Engineer: The target is a NUDIX hydrolase from Pseudomonas, and the site mixes aromatic and charged side chains with exposed backbone. How does a binder cover the greasy parts while satisfying the polar ones?

The target sequence is: MKQRATIICERDGQILYVRKPKSKWALPGGKIEAGETPFQAAIRELCEETGLKNLELRYLAEYEKDRVTHYVFMTLVPDASEPSPQNEIAACKWLAPKNVTDLKTSTATRSIVKSFARKS

The starting 67-residue minibinder, our first template, is: DILEVQDRFYDRVKDMLAKAKTPEAAKRVMDREVKAFIKENNFSKKEIKHLRLYGMYTLEQTIRRLQ

Predicted starting complex, target first:
Amino acid sequence: MKQRATIICERDGQILYVRKPKSKWALPGGKIEAGETPFQAAIRELCEETGLKNLELRYLAEYEKDRVTHYVFMTLVPDASEPSPQNEIAACKWLAPKNVTDLKTSTATRSIVKSFARKS
Amino acid sequence: DILEVQDRFYDRVKDMLAKAKTPEAAKRVMDREVKAFIKENNFSKKEIKHLRLYGMYTLEQTIRRLQ
Repeated sequence: MKQRATIICERDGQILYVRKPKSKWALPGGKIEAGETPFQAAIRELCEETGLKNLELRYLAEYEKDRVTHYVFMTLVPDASEPSPQNEIAACKWLAPKNVTDLKTSTATRSIVKSFARKS
Repeated sequence: DILEVQDRFYDRVKDMLAKAKTPEAAKRVMDREVKAFIKENNFSKKEIKHLRLYGMYTLEQTIRRLQ
């Protein structure tokens, strides 16, 4: 069973998506490494993928699909904090939750957003 | 639902956790408030498990802020 930290980053009613080259869009996140808590992995992955740091994360849920357990956190991103693609990430995009089907995403990504993102 | 329960708990504890000056004080607040919140409500086993996990990660966040 793979374990991943996954972060819903929210700003102005929108959620942040990231994409590696030639890949589907996903929420920021990644594999939890040996010796890390899910929280520590979330902090690390958010910084490694988007450069976002010094943000408070809130735990939302575990989500399991396709033999992957996602430990889902959320954070509110201040207007002054601008995410940018880091390391292996080719692009970042803000999109409203209702429009997630406009992106080529995995079923897990769409389900996590539908289930846990705040709507309004 | 689970997120609503979580929001109620966070609103209950956020100011107390913000005032905690040490990891030990934060842990004491969290342990006390999770227990009290569960006792004051008629939560399912699933909801209680969720609140305990939420408390654990929220404490981890609080301790990180203190460092």

Analyst: Each variant is compared with the template, the best design so far. All structures and changes in binding are predictions, not measurements.

Engineer: Does the H50Y variant show enhanced affinity over the template?

Analyst: No, predicted affinity is diminished. In the binder's third helix, His50 rests against target Tyr59, whereas tyrosine lies against Ala61 and Glu62. Binder Gln6 also shifts its backbone hydrogen bond from target Tyr59 to Leu60. Loosening the hold on Tyr59 may be the cost.

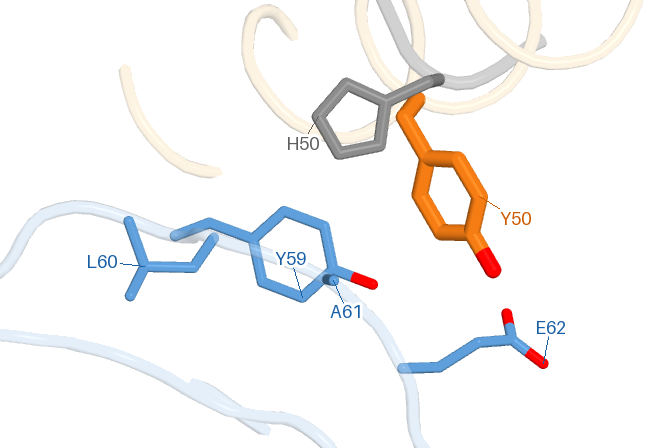
H50Y, with the old side chain gray, the new one orange, and target Tyr59, Leu60, Ala61 and Glu62 blue. The close-ups each come from a single predicted structure, whose polar contacts are dashed; the description keeps to bonds found in a majority of the models.

Engineer: Would Q61Y make a stronger or a weaker candidate?

Analyst: Weaker, by prediction. Binder Gln61, also in the third helix, touches target Phe39 and Glu56 and hydrogen-bonds to the Leu57 backbone. The tyrosine cannot be placed reliably, so losing that amide bond is only a plausible cause.

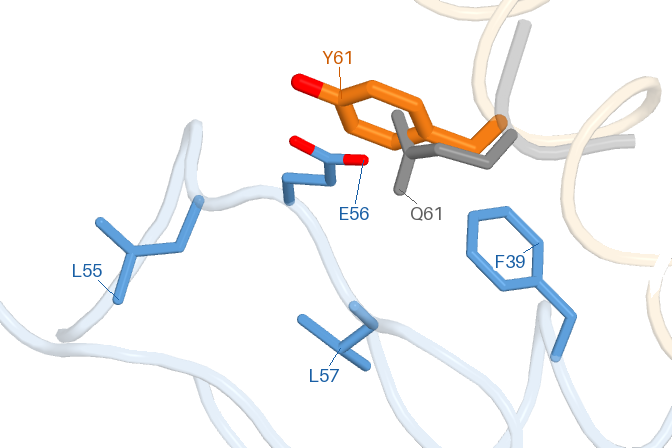
Q61Y beside target Phe39, Leu55, Glu56 and Leu57.

Engineer: What's the likely effect of E60D?

Analyst: A predicted loss in binding. Binder Glu60 hydrogen-bonds to target Thr37 and lies against it and Phe39. Aspartate is a carbon shorter and may cover them less well, though its position is uncertain.

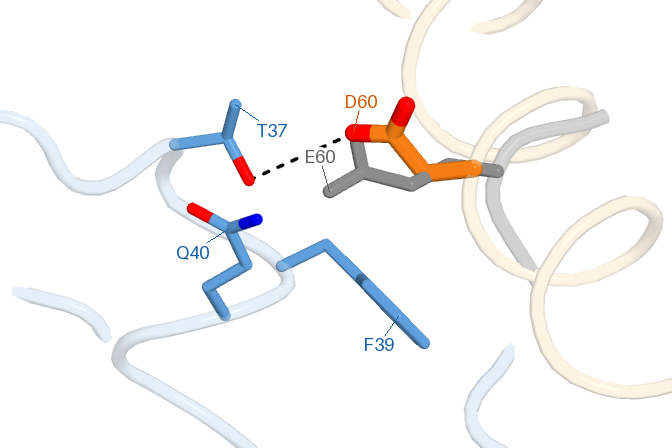
E60D beside target Thr37, Phe39 and Gln40.

Engineer: Do Y54F and Y57F together make this a weaker binder?

Analyst: Stronger, in fact, as modelled, and both enter the template. Binder residue 54 gives up a hydrogen bond to target Arg58 but stays against Tyr59. Residue 57 keeps target Pro38, Tyr59 and Phe73 and adds Tyr71, a largely nonpolar cluster that may prefer a ring without a hydroxyl. Binder Lys49 gains a salt bridge to target Glu62, and binder Arg64 a hydrogen bond to the target's Leu55 backbone. Neither mutation can be credited alone.

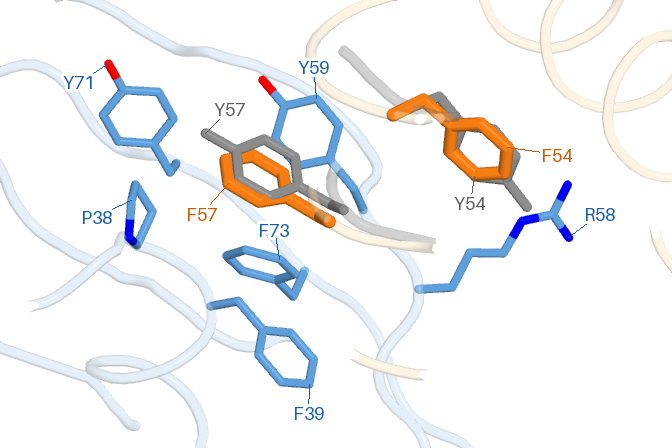
Y54F and Y57F beside target Pro38, Arg58, Tyr59, Tyr71 and Phe73.

Engineer: Does the variant with F57L and Q61S lose or gain affinity?

Analyst: It loses a great deal of predicted affinity. Binder Leu57 no longer reaches target Tyr71 or Phe73. Ser61 keeps the bond to the target's Leu57 backbone but leaves Glu56. The smaller side chains probably underfill the site, though their effects cannot be separated.

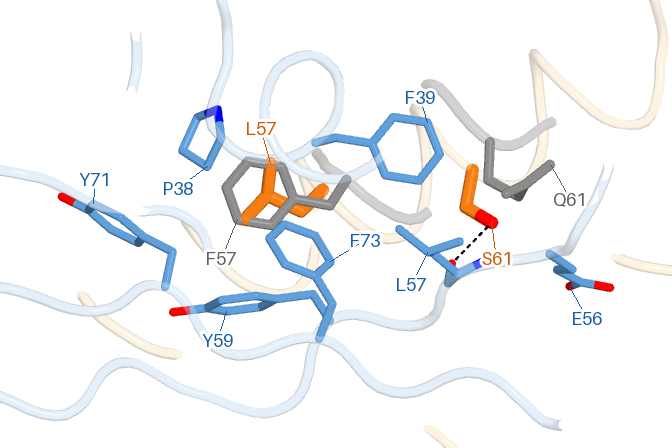
F57L and Q61S beside target Pro38, Phe39, Glu56, Leu57, Tyr59, Tyr71 and Phe73.

Engineer: Which direction does affinity move with R65A?

Analyst: Computed affinity stays about level. Binder Arg65 only grazes target Glu56, and alanine makes no lasting contact, so little seems to be at stake. The template keeps arginine.

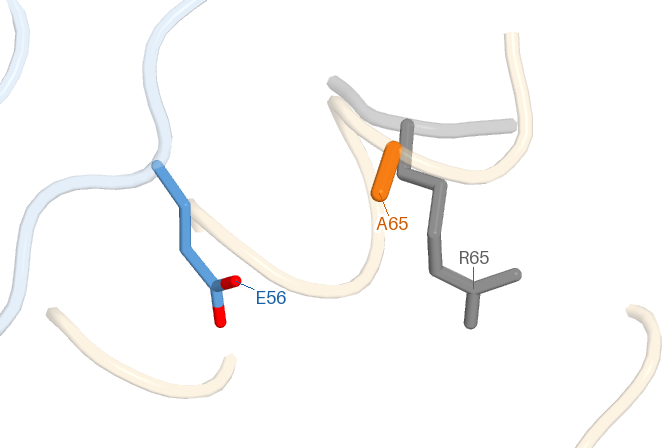
R65A beside target Glu56.

Engineer: Does I2F show enhanced affinity over the template?

Analyst: Yes, enhanced in the prediction, and it is carried forward. Neither side chain at this first-helix position touches the target consistently, so direct contacts don't explain the gain. It may be indirect: binder His50 trades target Tyr59 for Ala61 and a hydrogen bond to the Leu60 backbone, while binder Leu53 meets target Glu62.

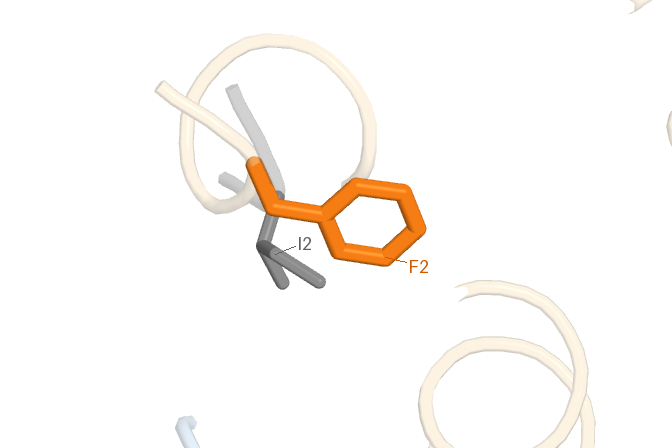
I2F, with no target residue near enough to be drawn.

Engineer: Would F57Y with Q61Y be a stronger or a weaker candidate?

Analyst: Far weaker, the prediction suggests. Binder residue 57 loses target Tyr71, and residue 61 still touches Phe39 and Glu56 but drops its bond to the Leu57 backbone. Binder Arg64 and Arg65 also lose their polar links to target Leu55 and Glu56. Both mutations may contribute.

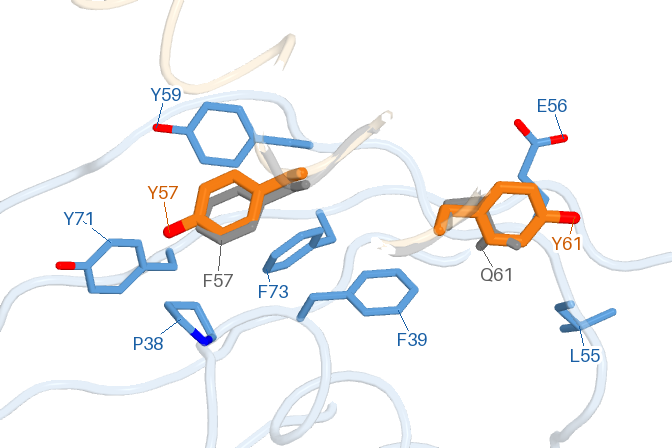
F57Y and Q61Y beside target Pro38, Phe39, Glu56, Tyr59, Tyr71 and Phe73.

Engineer: What's the likely effect of Q61R?

Analyst: A loss in binding is expected. Arginine keeps the glutamine's contacts and adds a salt bridge to target Glu56, but binder Arg64 loses its bond to the target's Leu55 backbone. A long cation may crowd or repel that neighbour, outweighing the new bridge.

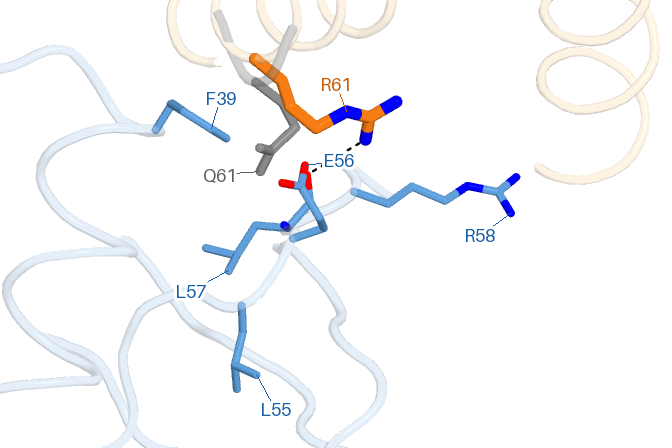
Q61R beside target Phe39, Leu55, Glu56, Leu57 and Arg58.

Engineer: Do E60D and R64Y together weaken the binder?

Analyst: Yes, it is modelled as weaker. Here Asp60 keeps the glutamate's contacts with target Thr37 and Phe39. Tyr64 covers target Phe39 and Ile43 as arginine does, but lacks the Leu55 backbone bond. That may matter, although E60D alone is also unfavorable in the starting design.

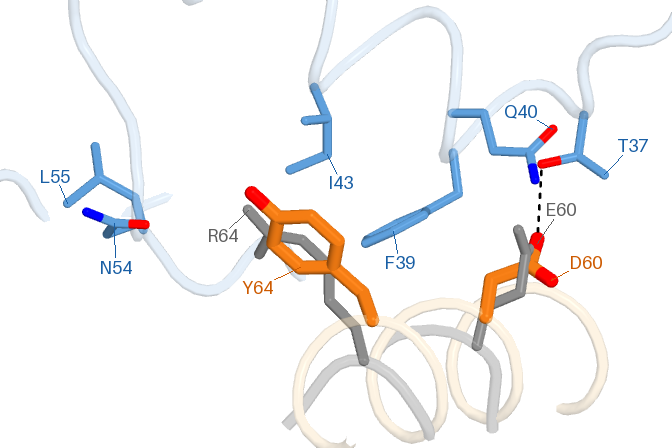
E60D and R64Y beside target Thr37, Phe39, Ile43 and Leu55.

Engineer: Does Q61K lose or gain affinity relative to the template?

Analyst: It loses predicted affinity heavily. Lysine still lies against target Phe39 and Glu56, but the Leu57 backbone bond disappears, as does binder Arg64's bond to Leu55. An amine seems a poor substitute for the neutral amide along this target loop.

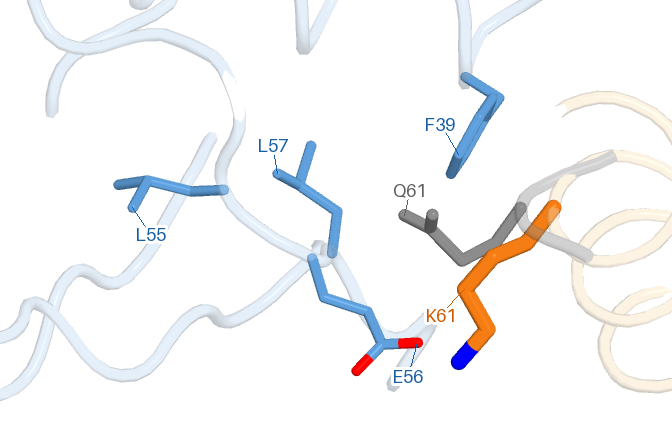
Q61K beside target Phe39, Leu55, Glu56 and Leu57.

Engineer: Which direction does affinity move with Q6N?

Analyst: Upward, as computed, so Asn6 joins the template. In the binder's first helix, Gln6 only brushes the target strand, whereas asparagine hydrogen-bonds to the backbone of Tyr59 and Leu60. The shorter amide apparently fits the gap better. Binder Phe2 now meets target Ala61 and binder Leu3 meets Phe116, while His50 exchanges its Leu60 bond for contact with Tyr59.

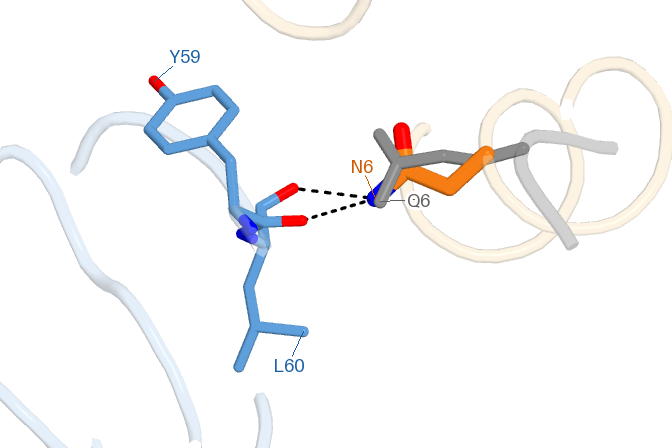
Q6N beside target Tyr59 and Leu60.

Engineer: Does E60M show enhanced affinity?

Analyst: No, predicted affinity is comparable, and Glu60 stays. Methionine gives up the hydrogen bond to target Thr37 but still covers Thr37 and Phe39, and binder Phe57 gains contact with Phe39. Together with the aspartate result, this suggests that length matters more than charge here.

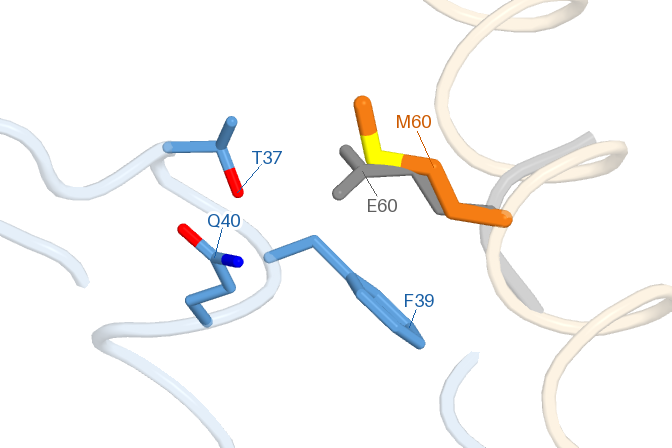
E60M beside target Thr37, Phe39 and Gln40.

Engineer: Would K49R with H50F be stronger or weaker?

Analyst: Weaker, as modelled. Binder Arg49 forms a salt bridge with target Glu62, which lysine only skims in this template. Phe50 keeps target Tyr59 but swaps Ala61 for Leu60. Binder Phe2, Leu3 and Arg64 lose their contacts with target Ala61, Leu60 and Ile43, respectively. Those losses may outweigh the bridge, but neither mutation is isolated.

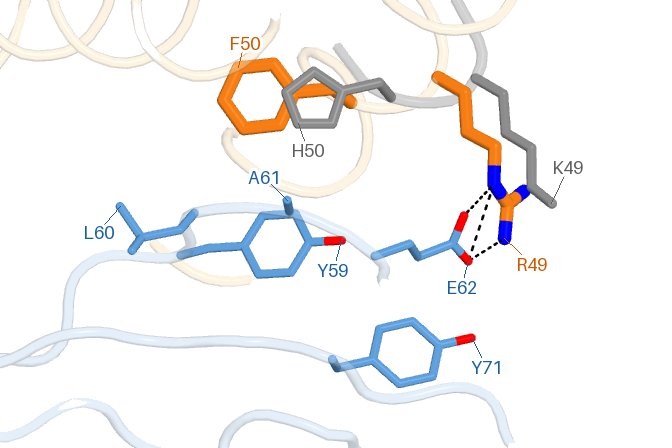
K49R and H50F beside target Tyr59, Leu60, Ala61, Glu62 and Tyr71.

Engineer: What's the likely effect of F54L?

Analyst: No real change in predicted binding, so Phe54 stays. Leucine leans on target Tyr59 just as phenylalanine does, suggesting that a nonpolar side chain suffices without a ring.

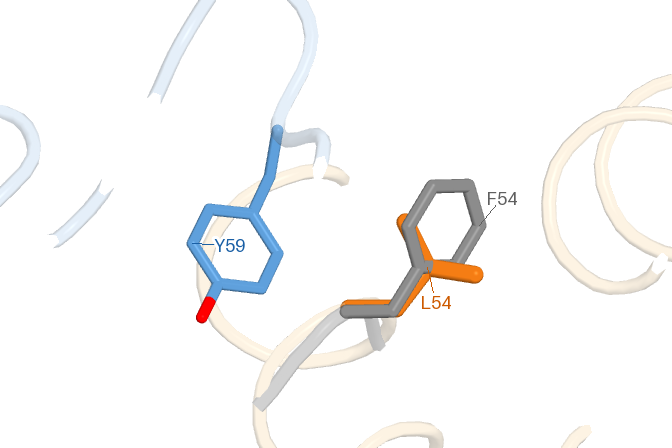
F54L beside target Tyr59.

Engineer: Do N6F and Q61N together make a weaker binder?

Analyst: Yes, a far weaker one by prediction. Binder Phe6 touches target Tyr59 and Leu60, but its ring cannot hydrogen-bond to their backbone. Binder Asn61 bonds to target Glu56 instead of the Leu57 backbone. Losing backbone bonds at both positions probably explains the drop, in unknown shares.

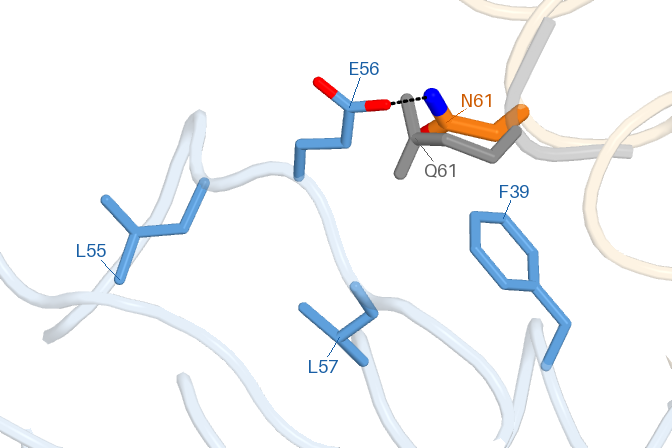
Q61N beside target Phe39, Leu55, Glu56 and Leu57.

Engineer: Which design ranks best overall?

Analyst: The one carrying I2F, Q6N, Y54F and Y57F. Its predicted binding is far better than the starting design's, and its interface is modelled with confidence.

Its sequence is: DFLEVNDRFYDRVKDMLAKAKTPEAAKRVMDREVKAFIKENNFSKKEIKHLRLFGMFTLEQTIRRLQ

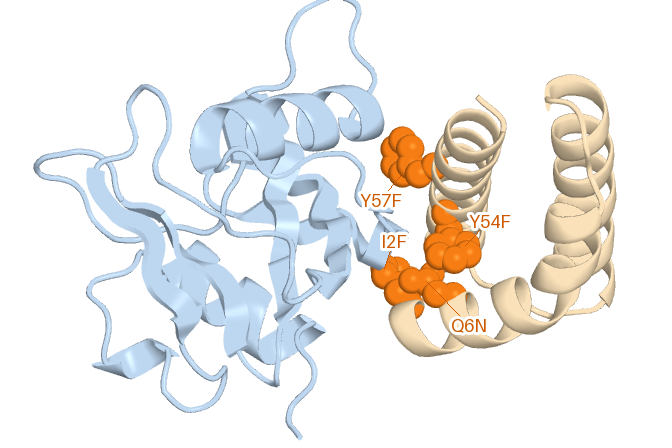
The final complex, with the target pale blue, the binder pale orange, and side chains that differ from the start as orange spheres.

Engineer: What does this target want from a binder?

Analyst: The predictions favor polar side chains sized to reach its backbone: binder Asn6 to Tyr59 and Leu60, Gln61 to Leu57, and Arg64 to Leu55. Between them, they favor nonpolar cover, with binder Phe57 against target Pro38, Tyr59, Tyr71 and Phe73, and phenylalanine or leucine at 54. Elsewhere on the binder, they prefer phenylalanine at 2, histidine at 50, and glutamate or methionine at 60, while Arg65 appears dispensable.

They disfavor tyrosine at 50, aspartate at 60, and tyrosine, arginine or lysine at 61. Shrinking 57 or 61, or placing a ring at 6 or 64, also fares poorly, though that evidence comes only from paired mutations. An added salt bridge does not appear to repay lost packing or backbone hydrogen bonds.